# Fitting a nanobody to a surface-adhesin protein E-like domain

The starting design is a nanobody (VHH) that sits across several strands and loops of its target, a surface-adhesin protein E-like domain-containing protein from Alphaproteobacteria. Every structure and every change in binding described here comes from computation, not experiment.

Target sequence: MIKKLIIFFTLFIVFFSNKAFADWEKFGETESATYYINFNETSYDDKYIYYWVLTDYFKEQENSFITSKYFSKKVYKQTDCKRFRTSAMQIILYENKMSEGNILINESYKESSFTTPIFESIGFEELEQICSHIEK

Starting nanobody: EVQLVESGGGVVQPGGSLRLSCAASGFTFSNYAMAWYRQAAGIERELIASITSSGTTNYVDSVKGRFTISRDNSENTMYLQMNSLRAEDTGLYYCARAGVEDFDPDYWGQGTLVTVSS

Here is the predicted structure of the unmutated complex.
């Protein structure tokens, strides 16, 4: 009885830790940040794949537009894999690393504004990863 | 193509008022954060006010309470109401569009000159 209870508590703790960490998969890194995709929260329509990208900065960021300091950013993307173009649909800035803490900015966009990532950029790697994911 | 055209600059006495306009075209105006920058002679452009796509505003301390940024998404136009103008407000005023993911300026207008003569 006691041994089963101890094992149950241990598994419970491990399960929570794994679940929280398994939502983000690293796909790249720059001098300033580590970049993640949440492959488990993708959705599709006829033309586009929709997914979150998390940017986790090594140092606190400051931007003159918002006058707030932040450590991480999530962007909801709409990507056309056929044309290799992407559009940001929502941007959220977080006080702390890994999308934790207070939300400082939350802007959603009504219409698409597609861009093509520059070759060898982090944005190019993002599209390679997400577009390869749907091809399987 | 993206175009930003400023207007409303001019010569005004200290304590006076001016209203600047920025007419935008070539992009979905309502999706972008917009800003006013000022450049005085011999110095770099400085942000003075910004407004997000949702209407959240920001101001540098030197203009708070005197300047009001606003936007009309149906007219694709951003405004700057400048009250209680001072000699140090003299400069070239630029409209800027911010990138959607990074909030860094990616397009600029040609500027409109504001002169506050004492």

Residues are numbered sequentially along each chain, not by an antibody scheme. The target's Phe65 lies among the binder's Ala33, Ala35, Ser50, Ala98, Phe103 and Pro105. Of the binding loops, CDR1 meets target Tyr109 and Glu111, CDR2 hydrogen-bonds to target Glu107, and CDR3 reaches target Asn63, Lys73 and Lys77.

Each candidate is an edited copy of the template, the best binder so far, and is compared with it.

## CDR3 beside the target's Asn63

Problem: What does p.Asp104Pro do in CDR3?

Solution: The candidate scores far below the template and is set aside. Asp104 hydrogen-bonds to target Asn63, and with proline there the model cannot place the binder reliably. Proline removes a polar side chain and restricts the backbone, so it may impose a shape this part of the loop cannot accommodate.

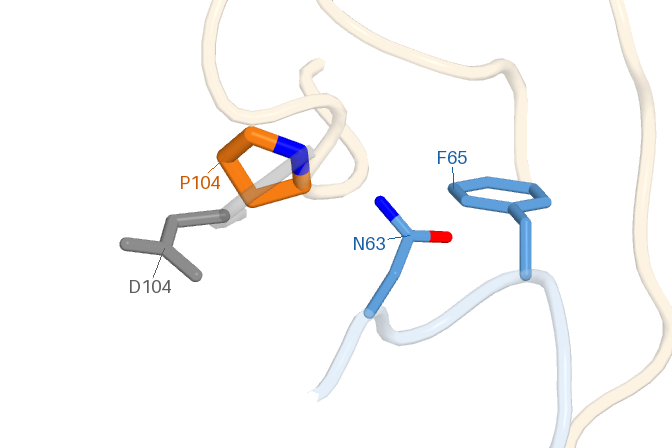
The p.Asp104Pro edit near target Asn63 and Phe65, with the old side chain gray, the new one orange and target residues blue. Throughout, dashed lines are the polar contacts of just the one model drawn; the text follows the consensus of the predictions, so the two can differ.

Problem: How does p.Asp102Gly fare in the same loop?

Solution: It is predicted to be deleterious, so the template stays. Asp102 bonds to target Asn63 through its backbone, which glycine could also do, yet no dependable binding arrangement emerges. Added flexibility or the loss of negative charge may be responsible.

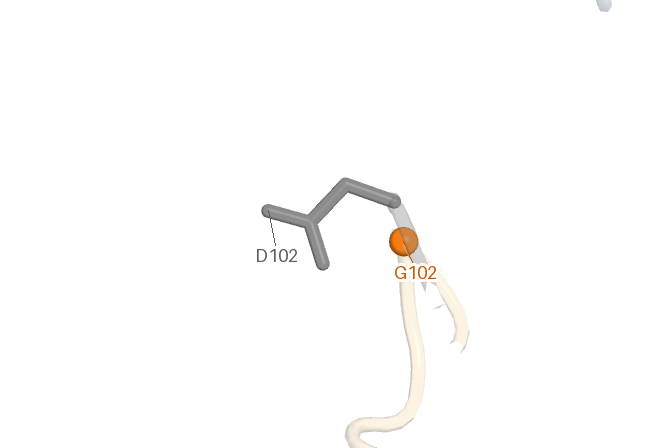
A close view of p.Asp102Gly.

## Around the target's Phe65

Problem: What follows from p.Ser50Thr in CDR2?

Solution: The edit is predicted to be about neutral and is not kept. Ser50 touches target Phe65 and hydrogen-bonds to its backbone, while threonine retains only the touch. Elsewhere, binder Asn31 gains a bond to the backbone of target Lys110, and binder Phe103 meets target Ile105, perhaps offsetting the loss.

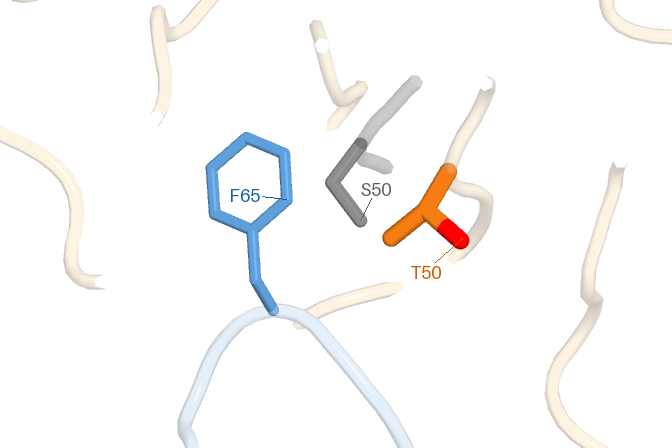
The p.Ser50Thr edit beside target Phe65.

Problem: How does p.Asn31Asp/p.Ala33Leu/p.Ser53Arg/p.Asn58Phe, spanning CDR1 and CDR2, compare?

Solution: It underperforms badly in silico and is dropped. In the template, Asn31 contacts target Tyr109 and Glu111, Ala33 touches target Phe65, and Ser53 and Asn58 hydrogen-bond to target Glu107 and Thr67, respectively. The candidate has no trustworthy placement. Crowding and lost hydrogen bonds are plausible causes, but no single edit can be blamed.

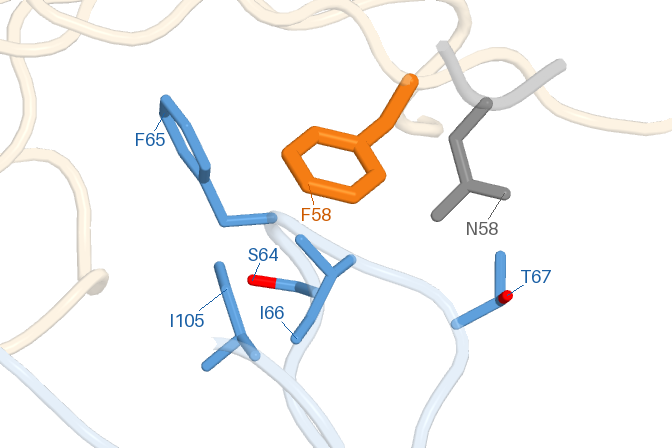
The p.Asn58Phe edit with target Ser64, Phe65, Ile66, Thr67 and Ile105.

Problem: What happens with an aromatic side chain in CDR2, p.Ser50Trp?

Solution: By the model, this candidate is more likely to bind, and it becomes the template. Tryptophan gives up serine's hydrogen bond but rests against both Phe65 and Ile105 of the target. Its broad ring probably covers this hydrophobic patch as neither serine nor threonine can. Other contacts shift too: binder Phe103 gains a backbone bond to target Asn63, while binder Thr52 loses its bond to target Glu107.

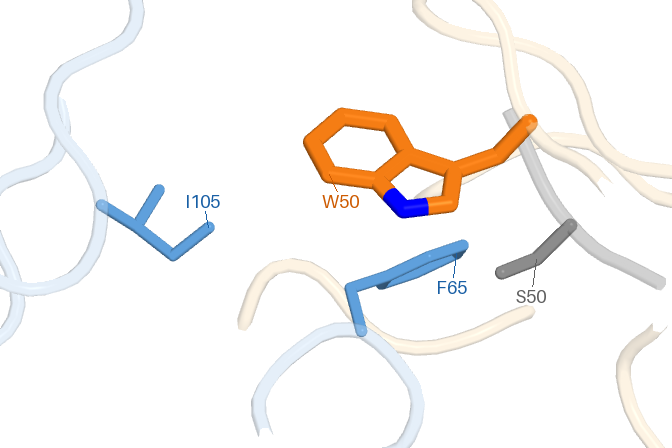
The p.Ser50Trp edit with target Phe65 and Ile105.

## The target's Glu107 to Ser113 stretch and its surroundings

Problem: What is the effect of p.Asn31Tyr/p.Ser54Tyr/p.Glu101Asp/p.Asp102Glu, across all three CDRs?

Solution: The combination scores above the template and replaces it. Like asparagine, Tyr31 contacts target Tyr109 and Glu111, but it also reaches Ser112 and Ser113 and hydrogen-bonds to the backbone of Ala88. Ser54 has no consistent partner in the outgoing template, whereas Tyr54 lies along target Ser108, Tyr109 and Lys110.

In CDR3, the shorter Asp101 loses the salt bridge to target Lys77. The longer Glu102 keeps the salt bridge that Asp102 makes to target Lys73 and adds hydrogen bonds to target Tyr57 and Tyr70. Wider coverage may explain the gain, though the edits' separate contributions are unknown.

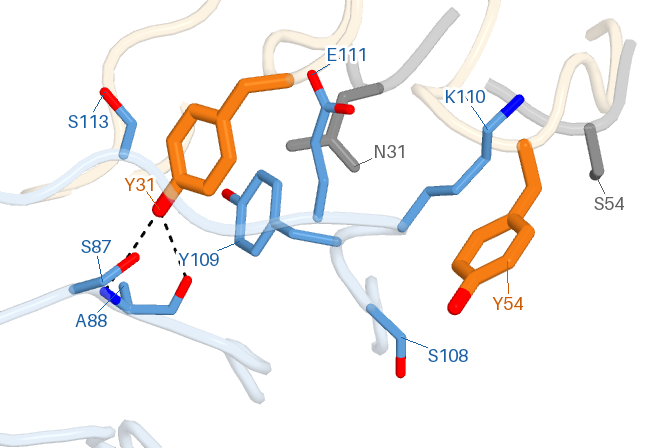
The p.Asn31Tyr/p.Ser54Tyr edits with target Ser87, Ala88, Ser108 to Glu111, and Ser113.

Problem: How does CDR2 respond to p.Thr52His?

Solution: The edit is predicted to be strongly deleterious, and threonine stays. Thr52 only grazes target Glu107, yet histidine leaves the binder's position uncertain. A light contact need not mean spare room, and the larger ring may disturb the loop.

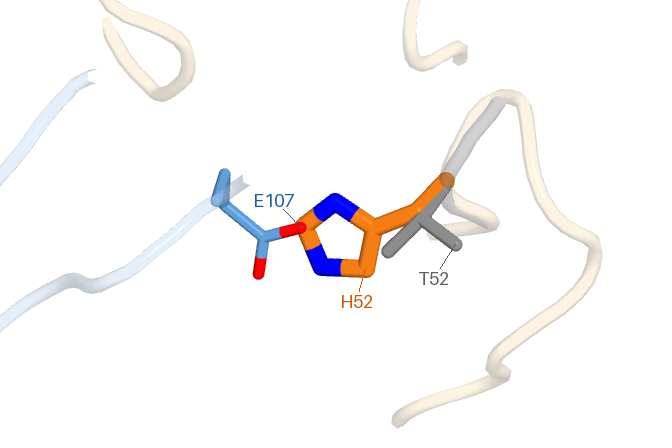
The p.Thr52His edit, overlaid on the template's pose, near target Glu107.

Problem: What comes of p.Tyr31Leu/p.Tyr54Trp/p.Glu102Leu/p.Phe103Tyr?

Solution: The model rates this candidate much less likely to bind, so it is discarded. No convincing complex is predicted. Leucines cannot make the side-chain hydrogen bonds of Tyr31 or the salt bridge of Glu102. Trp54 adds bulk beside target Ser108 to Lys110, and Tyr103 brings a hydroxyl where phenylalanine meets the hydrophobic target residues Phe65, Ile91 and Ile105. Any of these could contribute.

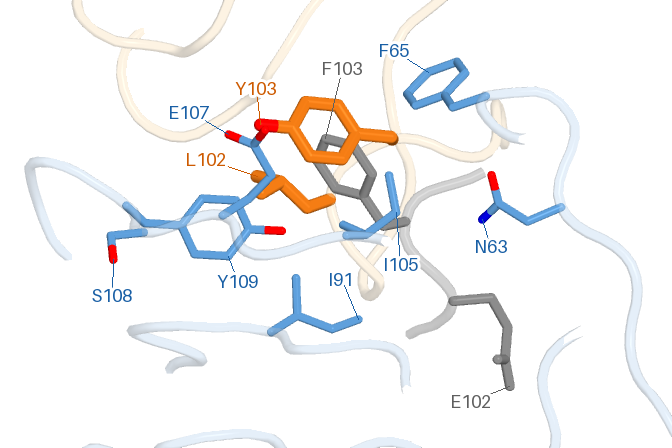
The p.Glu102Leu/p.Phe103Tyr edits, overlaid on the template's pose, with target Asn63, Phe65, Ile91, Ile105 and Glu107 to Tyr109.

## CDR3 and CDR2 across the target's strands

Problem: How does p.Asp101Glu/p.Asp104Ser fare in CDR3?

Solution: The pair outperforms the template in silico and is carried forward. Restored Glu101 keeps the backbone bond to target Lys73, regains the salt bridge to Lys77 and touches Val75. Ser104 gives up aspartate's hydrogen bonds to target Ser64 and only brushes Asn63 and Phe65. Binder Glu102 also loses its bonds to target Tyr57 and Tyr70. Glutamate's longer reach may outweigh these losses, but neither edit is tested alone.

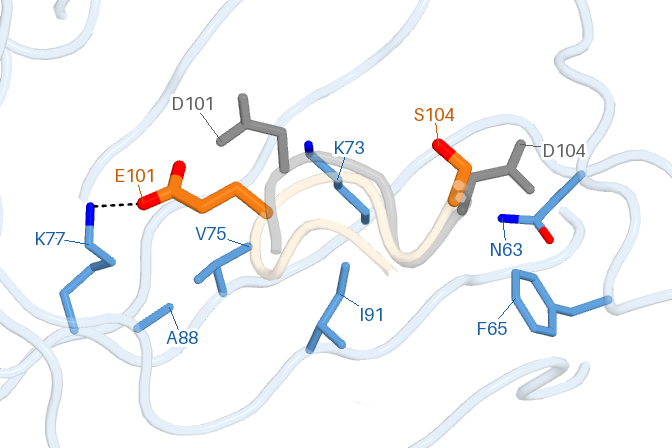
The p.Asp101Glu/p.Asp104Ser edits among target residues including Asn63, Phe65, Lys73, Val75 and Lys77.

Problem: What does p.Thr52His do on this template?

Solution: It scores far lower and is not adopted. This time histidine leans on target Glu107 and hydrogen-bonds to it, where threonine makes only slight contact. However, binder Ser53 loses its bonds to the backbone of target Ser108 and Lys110, and binder Tyr31 loses its bond to target Ser87. The ring may win its own contact by displacing its neighbours.

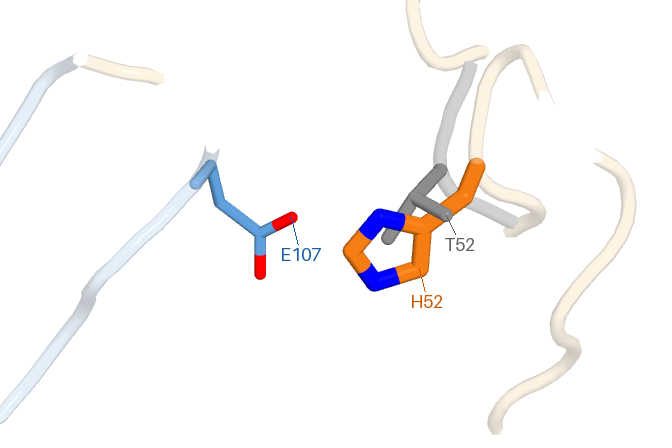
The p.Thr52His edit beside target Glu107.

Problem: What is the result of p.Val100Pro in CDR3?

Solution: This edit is predicted to be beneficial and joins the template. Proline keeps valine's contact and backbone hydrogen bond with target Tyr109 but leaves Ala88. Binder Glu101 now settles against target Ala88 and Lys77, although it also nears the like charge of Glu126. With some packing lost elsewhere, the contacts alone do not explain the gain. Proline may steady a loop shape that suits this surface.

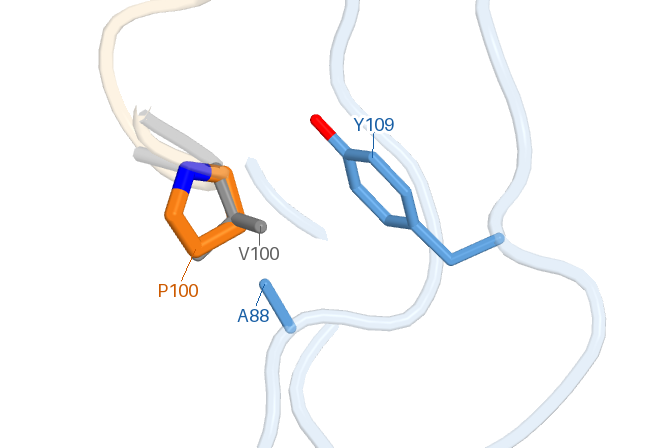
The p.Val100Pro edit with target Ala88 and Tyr109.

Problem: How does a hydrophobic side chain, p.Glu102Ile, compare?

Solution: The candidate underperforms by a wide margin in silico, and Glu102 stays. Glutamate makes a salt bridge to target Lys73 and a backbone bond to Asn63, whereas with isoleucine the model finds no reliable fit. Together with the glycine result, this suggests that the position needs an acid.

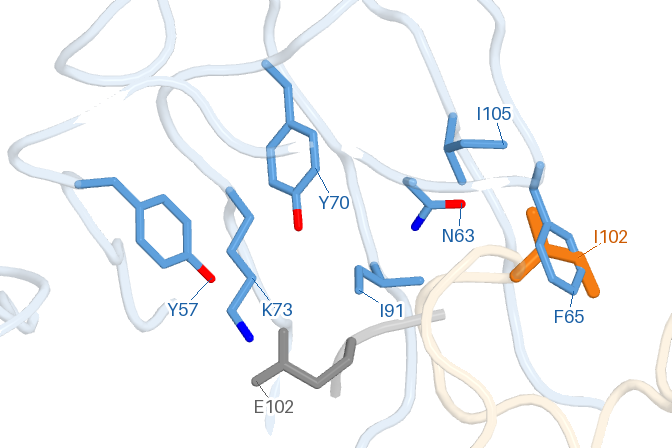
The p.Glu102Ile edit, overlaid on the template's pose, with target residues including Tyr57, Asn63, Tyr70 and Lys73.

Problem: What does p.Glu101Val do at the adjacent position?

Solution: It scores below the template and is left out. Valine preserves the backbone bond to target Lys73 but loses the Lys77 salt bridge and the close fit against Val75, Lys77 and Ala88. Glutamate's length and charge appear to be worth more than any repulsion from target Glu126.

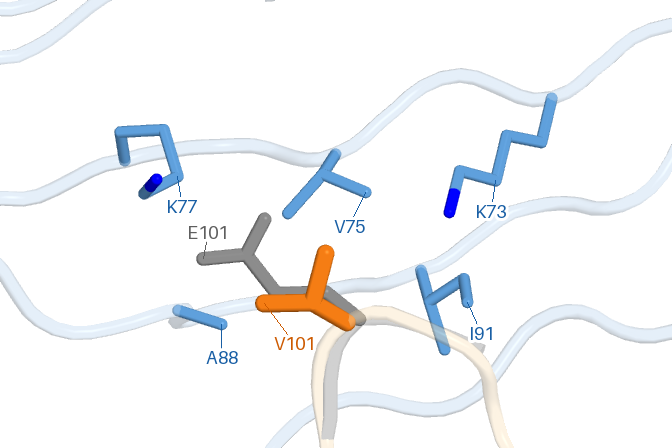
The p.Glu101Val edit with target Lys73, Val75, Lys77, Ala88 and Ile91.

Problem: What happens with p.Ser53Glu/p.Tyr54Phe in CDR2?

Solution: Binding becomes much less likely, by the model, and the template is unchanged. Ser53 hydrogen-bonds to the backbone of target Lys110, and Tyr54 covers target Ser108 to Lys110. The edited binder cannot be positioned with any certainty. A long, charged side chain may fit poorly at 53, as in the candidate carrying Arg53, but the missing tyrosine hydroxyl could also matter.

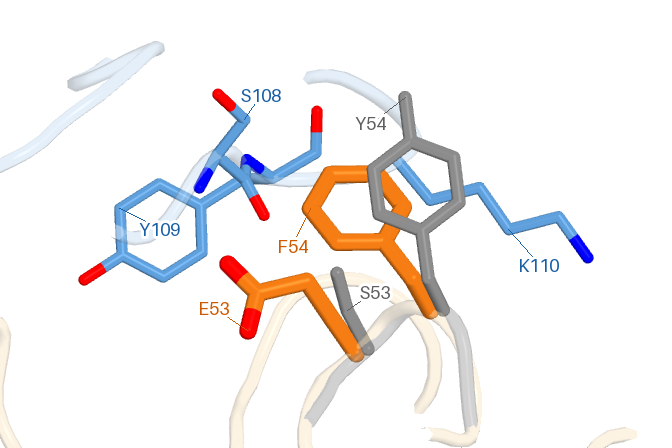
The p.Ser53Glu/p.Tyr54Phe edits, overlaid on the template's pose, with target Ser108, Tyr109 and Lys110.

Problem: How does CDR3 respond to p.Pro100Trp?

Solution: The edit is predicted to be deleterious, so proline remains. Tryptophan touches target Val75 and Ala88 as well as Tyr109, but the backbone bond to Tyr109 disappears. Binder Glu101 loses its contact with target Val75 and its salt bridge to Lys77, which suggests that the ring competes with it for space.

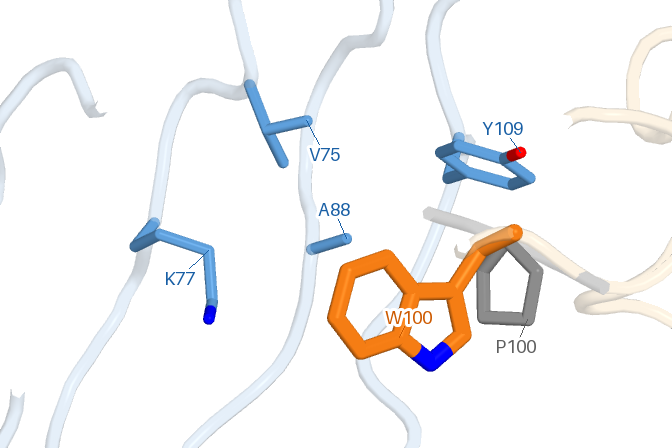
The p.Pro100Trp edit with target Val75, Lys77, Ala88 and Tyr109.

## The whole interface

The best design is the template established by p.Val100Pro. It carries p.Asn31Tyr/p.Ser50Trp/p.Ser54Tyr/p.Val100Pro/p.Asp102Glu/p.Asp104Ser, scores far above the starting nanobody and has a confidently predicted interface.

Final nanobody: EVQLVESGGGVVQPGGSLRLSCAASGFTFSYYAMAWYRQAAGIERELIAWITSYGTTNYVDSVKGRFTISRDNSENTMYLQMNSLRAEDTGLYYCARAGPEEFSPDYWGQGTLVTVSS

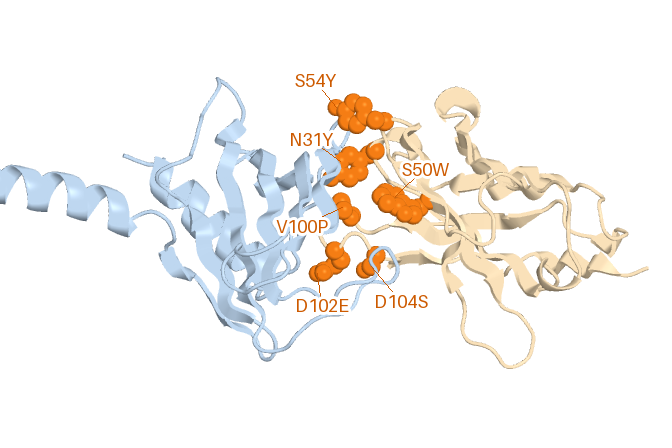
The final complex, with the target pale blue, the binder pale orange and side chains that differ from the start shown as orange spheres.

The predictions favor a binder that surrounds target Phe65 with hydrophobic rings, here Trp50, Phe103 and Pro105. They also favor acids facing the target's lysines, with Glu101 reaching Lys77 and Glu102 pairing with Lys73, preceded by a compact proline at 100. Binder Tyr31 and Tyr54 cover target Ser108 to Ser113, although their support, like that for Ser104, comes only from combined edits.

On the binder, the predictions argue against removing the charge at 101 or 102, and against tryptophan at 100, histidine at 52 or proline at 104. More tentatively, they favor keeping a small, polar side chain at 53. A larger side chain appears to help where it covers open target surface, and to hurt where it pushes a well-placed neighbour aside.